# Fitting a minibinder to an electron transfer flavoprotein domain

A protein surface that mixes greasy side chains with acids, bases and exposed backbone sets a binder an awkward problem. Covering the nonpolar parts is favorable, but polar groups buried along with them lose their water and need new partners.

Our target presents such a surface. It is an electron transfer flavoprotein alpha/beta-subunit N-terminal domain-containing protein from an unclassified Devosia, possibly just one domain of it. The binder is a helical miniprotein of 93 residues. All structures and outcomes here come from computation, not experiment.

Target sequence: MFELAAAKLVWDLDEVKTFDLRAQAVETALSAVEPGARLILALGEGSDSQKLASLLTANGFGRSILTLIENLGQGDEQLRSQMAEFFMLADVGRNAICAVSVVAVPQGAPTSNTTPGPWG

Starting binder: SRAALVRSIRRQLESFLEFPLEAFQRGPEEIDDAVLRAMADQAAGYLKRARSRRDLEELLREFEELLRDYGREGGPRQRRFFEEMIRRVRRRV

Predicted structure:
Amino acid sequence: MFELAAAKLVWDLDEVKTFDLRAQAVETALSAVEPGARLILALGEGSDSQKLASLLTANGFGRSILTLIENLGQGDEQLRSQMAEFFMLADVGRNAICAVSVVAVPQGAPTSNTTPGPWG
Amino acid sequence: SRAALVRSIRRQLESFLEFPLEAFQRGPEEIDDAVLRAMADQAAGYLKRARSRRDLEELLREFEELLRDYGREGGPRQRRFFEEMIRRVRRRV
Repeated sequence: MFELAAAKLVWDLDEVKTFDLRAQAVETALSAVEPGARLILALGEGSDSQKLASLLTANGFGRSILTLIENLGQGDEQLRSQMAEFFMLADVGRNAICAVSVVAVPQGAPTSNTTPGPWG
Repeated sequence: SRAALVRSIRRQLESFLEFPLEAFQRGPEEIDDAVLRAMADQAAGYLKRARSRRDLEELLREFEELLRDYGREGGPRQRRFFEEMIRRVRRRV
């Protein structure tokens, strides 16, 4: 499972942190979250990917790229990628895998302070 | 088969493109270097699945055309983002 997912992303599994969310709470993945980290998570519940996206966003990693892989290795395999802060999928199958490329939200450019935008 | 692999890679690249448009439409108005690096790494990874340099270059050309189309449909920020992404992906493959 994790080996095939890493192959689809062309990631070196030796450098990837893996989590089986059928056996662990989603929050346990936070200990591996740092800029540039790569995670692959086997989802245990349909809401696990949304919980993960929310946790990443709340912890300053909202620009992380989540790739949801459904039906991995089957003819109806599907991949979909989204930034954590825009991730809106709540109903995901039990065979789903979520891959994360961790990206920190900038604390501010060297030439700018925080500015609230009209976009919210 | 080779054809099935090429179709698989194309689907990965197309699904990946929806990501940048949604970011510009729904969230922060700027994309930083770390986001571009992560996206380019992932797109380059998909392209490297190709079995031959010829297939990789064909897929890359198609991907670049899609990125340029998206840039033309958006404003200057979207165009700059996609042009920079093209440069980064090319460098990686």

At the start, binder helix 1 lies along the target strand from L79 to M83, the following loop meets target R63, and helix 2 reaches target I65, T67 and K8 to V10. Each variant is built on and compared with the current lead, the best design so far.

## 1. E30S

Adding E30S to the binder should make binding much tighter. This loop position keeps its backbone hydrogen bond to target R63, and serine adds a hydrogen bond to target E85, an acid that glutamate would plausibly repel.

The binder settles into a new position, where its R26 bonds to the backbone of target F86 and its L36 and E84 meet target W119. Binder A23 and M39 lose their contacts with target F86 and I65. This variant becomes the current lead.

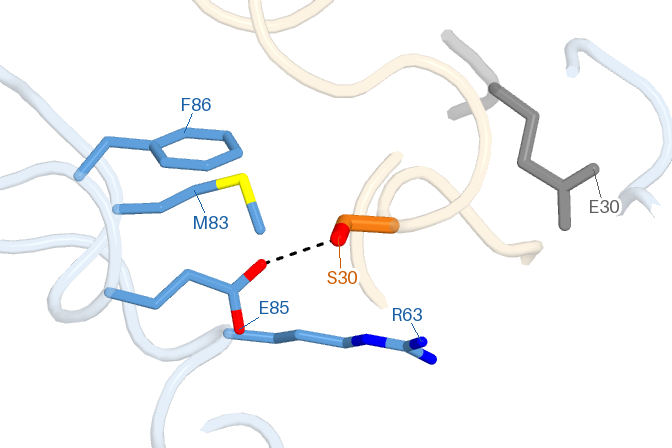
E30S near target R63, M83, E85 and F86, with the old binder laid onto the new pose, the old side chain gray, the new one orange and target residues blue. Throughout, dashed lines are the polar contacts of just the one model drawn; the text goes by what most predictions agree on, which may be fewer bonds.

## 2. R77D

The R77D variant is predicted to bind more weakly than the current lead. Arginine reaches from helix 4 to hydrogen-bond with the backbone of target W119 and G120. Aspartate, short and unable to donate those bonds, only grazes W119, and binder L36 also loses that tryptophan.

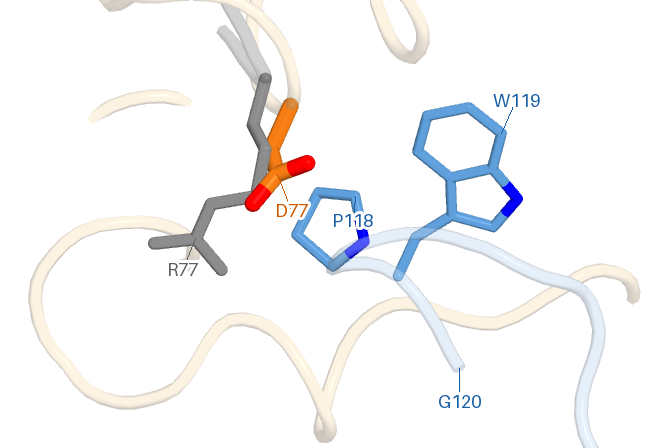
R77D beside target P118, W119 and G120.

## 3. R77Y

In the model, R77Y may well bind less tightly than the current lead. An aromatic ring might seem a natural partner for target W119, but tyrosine hardly meets it and does not replace arginine's backbone bonds. Binder A23 regains target F86, while binder S30 loses its bond to target E85.

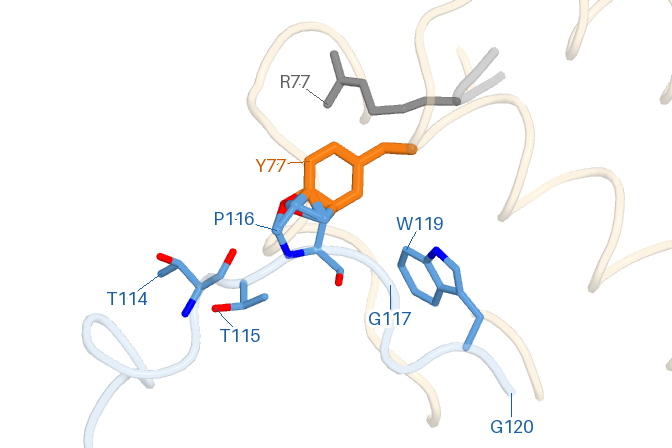
R77Y with target T114 to G117, W119 and G120.

## 4. F19Y

Predicted binding with F19Y worsens sharply. The phenylalanine on helix 1 nestles among target I65, S81, Q82 and M83, whereas the tyrosine variant cannot be placed reliably on the target. The added hydroxyl may lack room or a hydrogen-bonding partner there.

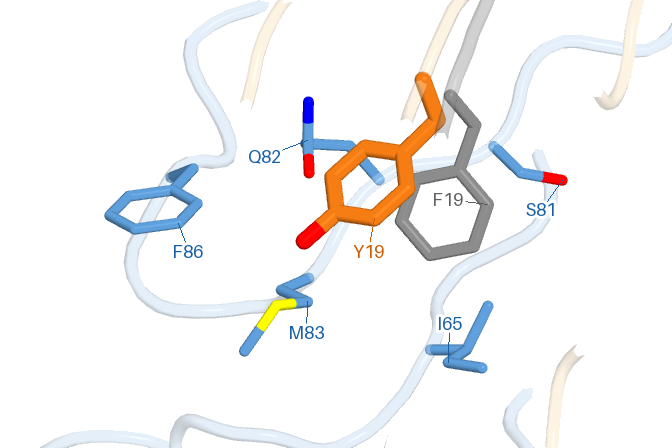
F19Y laid onto the earlier pose, among target I65, S81, Q82, M83 and F86.

## 5. E84R

Adding E84R is expected to leave binding about the same. Glutamate on helix 4 rests against target W119, while arginine finds no lasting partner. Other contacts are traded: binder A23 and I31 gain target F86 and M83, respectively, as binder E22, V35 and L36 lose target Q82, M83 and W119. The changes may roughly cancel, and E84 stays.

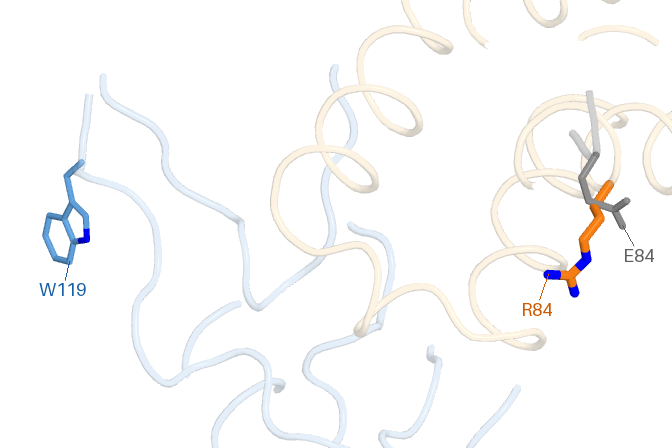
E84R beside target W119.

## 6. R26E

For R26E, computed binding is far weaker than that of the current lead. Arginine on helix 1 lies against target F86 and bonds to its backbone. Glutamate instead forms a salt bridge with target R63, but sits near the like charge of target E85. The binder moves, and its S15, E22 and S30 lose hydrogen bonds to target L79, Q82 and R63. The new salt bridge apparently cannot pay for that disruption.

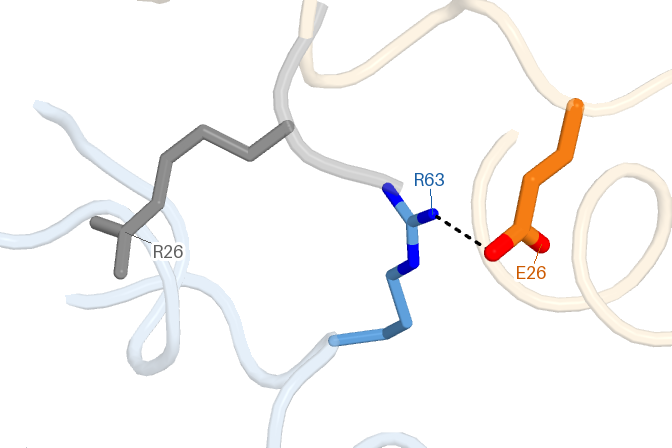
R26E and target R63, with the old binder laid onto the new pose.

## 7. R49N

R49N is likely to bind much less tightly, according to the prediction. Arginine on helix 2 leans on target K8 and V10, despite sharing the lysine's positive charge. Asparagine removes that repulsion and bonds to the K8 backbone, but gives up the packing. The binder repositions, gaining contacts with target F86 while losing hydrogen bonds to target L79 and Q82. Arginine's long chain seems worth its electrostatic cost.

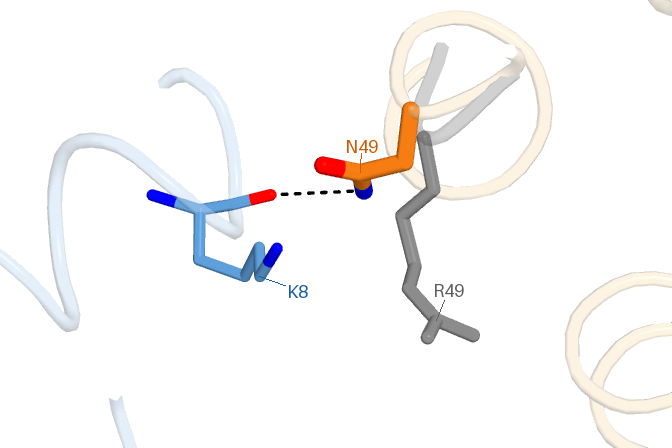
R49N and target K8, with the old binder laid onto the new pose.

## 8. Q12D

Modelled binding with Q12D improves. In the current lead, this helix 1 glutamine only brushes target K8 and L79. Aspartate sits against L79, although close to the negative charge of target E77.

The benefit may be indirect: binder R11 gains a salt bridge to that same E77, binder Q42 meets target L9, and binder R49 bonds to the backbone of target K8. The current lead now carries E30S+Q12D.

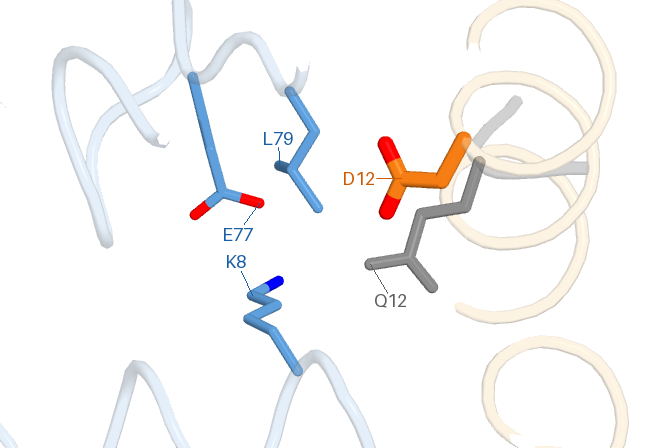
Q12D near target K8, E77 and L79.

## 9. R26A

Introducing R26A should weaken binding greatly, by the model's estimate. Alanine still touches target F86, but cannot make arginine's hydrogen bond to its backbone. The binder slides, breaking the links from its R11, E22 and S30 to target E77, Q82 and E85. Together with R26E, this suggests that arginine helps hold the whole binder in register.

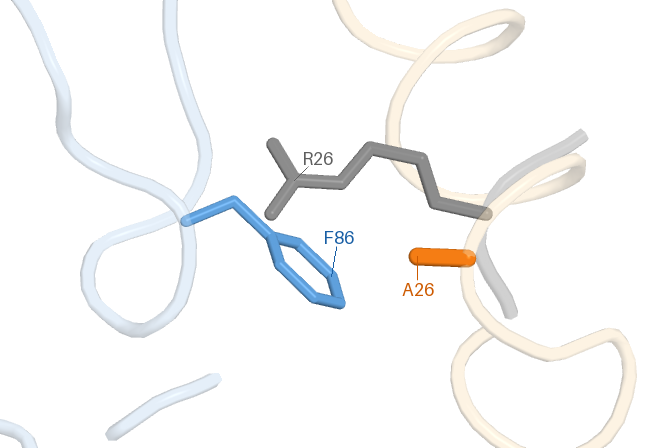
R26A beside target F86.

## 10. R77D

Tested with Q12D now present, R77D has predicted binding on par with the current lead. Arginine lies against target W119 and bonds to its backbone, while aspartate makes no persistent contact. Here arginine already lacks its earlier bond to target G120, so there may be less to lose, though the contacts do not fully explain the tolerance. R77 is retained.

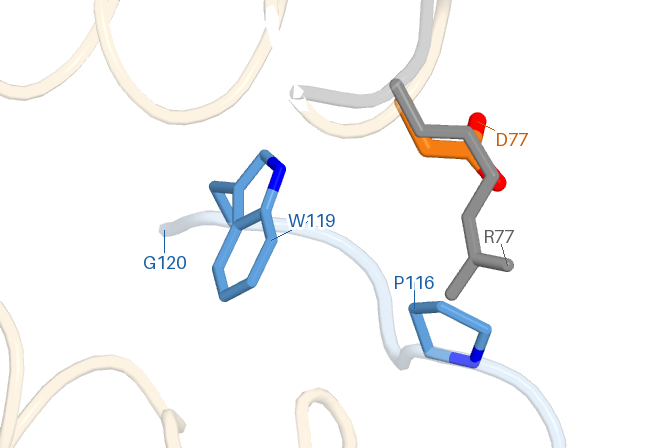
R77D with target P116, W119 and G120.

## 11. I31R

The I31R variant is expected to bind far less tightly. Isoleucine in the binder loop uses its backbone to hydrogen-bond with target W119, and with arginine no dependable bound arrangement emerges. Arginine has the same backbone, so its length or charge is the likely trouble.

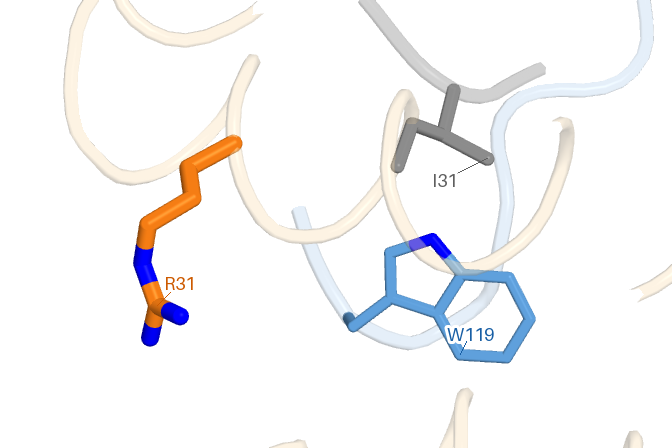
I31R laid onto the earlier pose, beside target W119.

## 12. S30Y

Computed binding with S30Y holds. The hydrogen bonds from position 30 to target R63 and E85 give way to a ring lying against target E85 and F86, and binder R26 loses its bond to the F86 backbone. Packing may make up for these losses. Since very different neutral residues both serve, the earlier gain may owe much to removing glutamate's charge. Serine stays.

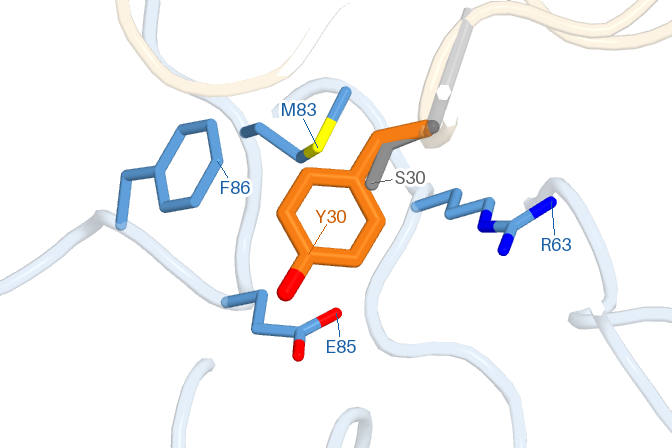
S30Y near target R63, M83, E85 and F86.

## 13. Y46A

Adding Y46A is predicted to make binding much weaker. Tyrosine on helix 2 covers target L9 and L79, and trimming it to a methyl group leaves the binder's placement uncertain. Those leucines probably need a large side chain to span them and shield them from water.

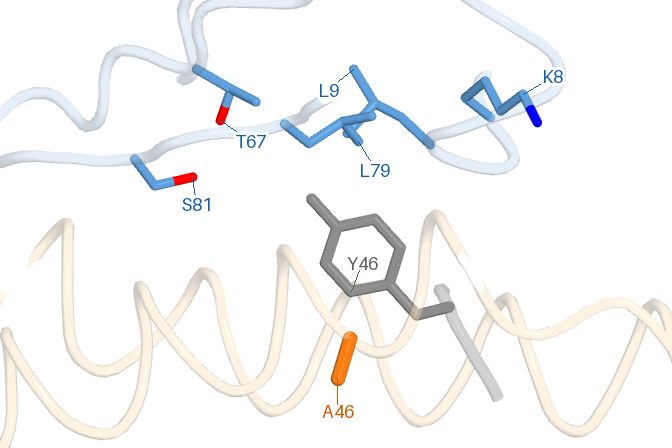
Y46A laid onto the earlier pose, with target K8, L9, T67, L79 and S81.

## 14. A38H

The modelled binding of A38H is far weaker than that of the current lead. Alanine on helix 2 skims target I65, S101 and V103. Histidine makes firmer contact with V103, and the binder gains contacts at target R63 and F86. However, binder F19, F24 and Q42 lose target M83, W119 and L9. The bulkier ring may act as a wedge that loosens packing elsewhere.

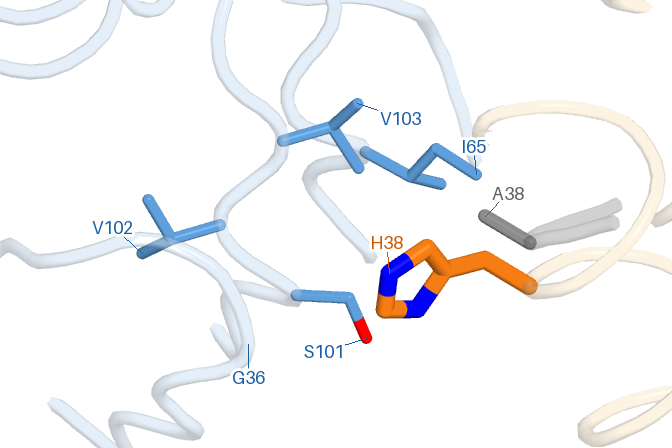
A38H among target G36, I65 and S101 to V103.

## 15. D32E

D32E may well bind much less tightly, the calculations indicate. The loop aspartate forms a salt bridge with target R63, whereas glutamate holds on to nothing. The binder changes position, and its R11, E22 and F24 lose target E77, Q82 and W119. The charge is unchanged, which points to geometry: an extra methylene seems enough to spoil the pairing.

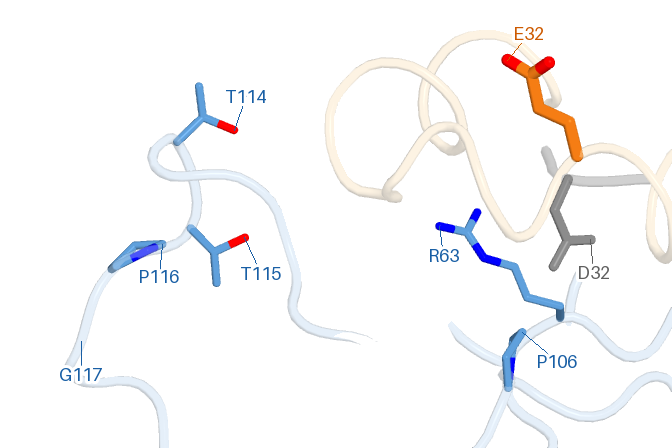
D32E with target R63, P106 and T114 to G117.

## 16. D33H

Predicted binding with D33H deteriorates severely. This helix 2 aspartate has no consistent target partner, yet the histidine variant yields no trustworthy complex. The contacts do not explain this. Aspartate often stabilizes the beginning of a helix, so its role could lie within the binder.

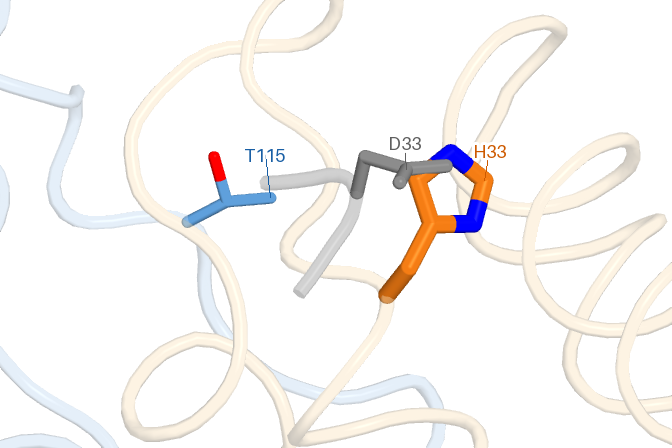
D33H near target T115.

## 17. R77H

Putting R77H into the binder is expected to weaken binding. Histidine keeps neither arginine's packing against target W119 nor its backbone bond. Binder R11, R26 and S30 also lose their polar links to target E77, F86 and E85. Those distant losses may explain why histidine fares worse than aspartate on the same lead.

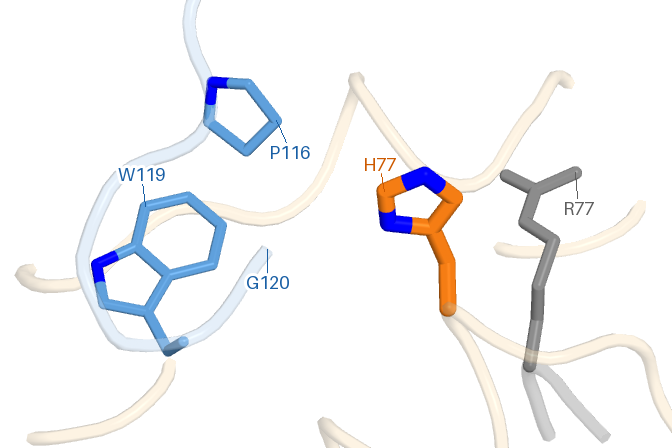
R77H with target P116, W119 and G120.

## 18. I31V

For I31V, predicted binding matches that of the current lead. Valine preserves the loop's backbone hydrogen bond to target W119. Set against I31R, this suggests that a compact, branched, nonpolar side chain suits the position. The replacement is not carried forward.

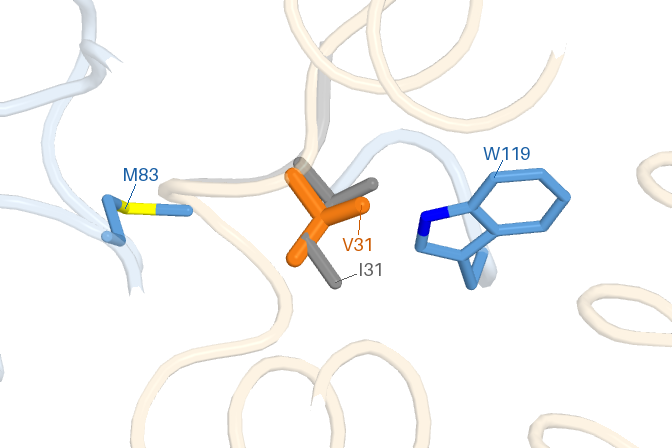
I31V near target M83 and W119.

## The resulting design

The best design is E30S+Q12D. It is predicted to bind far better than the starting binder, and its interface is modelled with confidence.

Final binder: SRAALVRSIRRDLESFLEFPLEAFQRGPESIDDAVLRAMADQAAGYLKRARSRRDLEELLREFEELLRDYGREGGPRQRRFFEEMIRRVRRRV

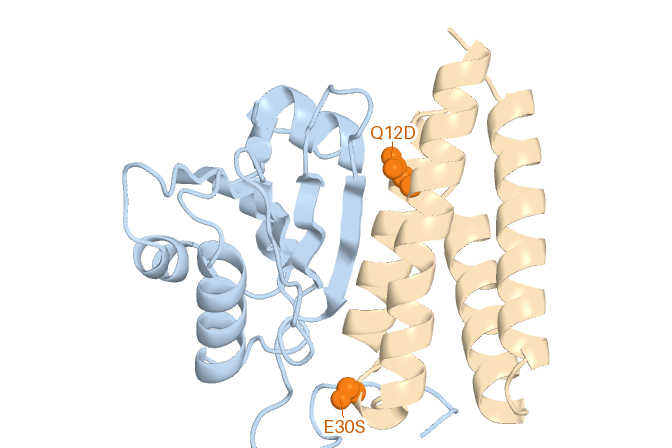
The whole final complex, with the target pale blue, the binder pale orange and the side chains changed by E30S+Q12D as orange spheres.

## What this target wants from a binder

The predictions favor aromatic anchors on the first two helices: binder F19, without an added hydroxyl, against target I65 and S81 to M83, and binder Y46 across target L9 and L79. Along helix 2, they prefer a small residue at position 38 and a long arginine at 49, over target K8 and V10.

Around target R63, E85 and F86, they favor binder R26, a neutral residue such as serine or tyrosine at 30, and the short acid D32. Near target W119, isoleucine or valine suits binder position 31, and arginine is the most dependable choice at 77, while 84 tolerates a charge reversal. Binder D12 is favored near target L79, possibly because it helps binder R11 pair with target E77.

The predictions argue against glutamate at binder positions 26, 30 and 32, arginine at 31, and histidine at 33, 38 or 77. They also caution against judging a charge pair in isolation: a nearby like charge can be acceptable, and a new salt bridge unhelpful, depending on what happens across the rest of the interface.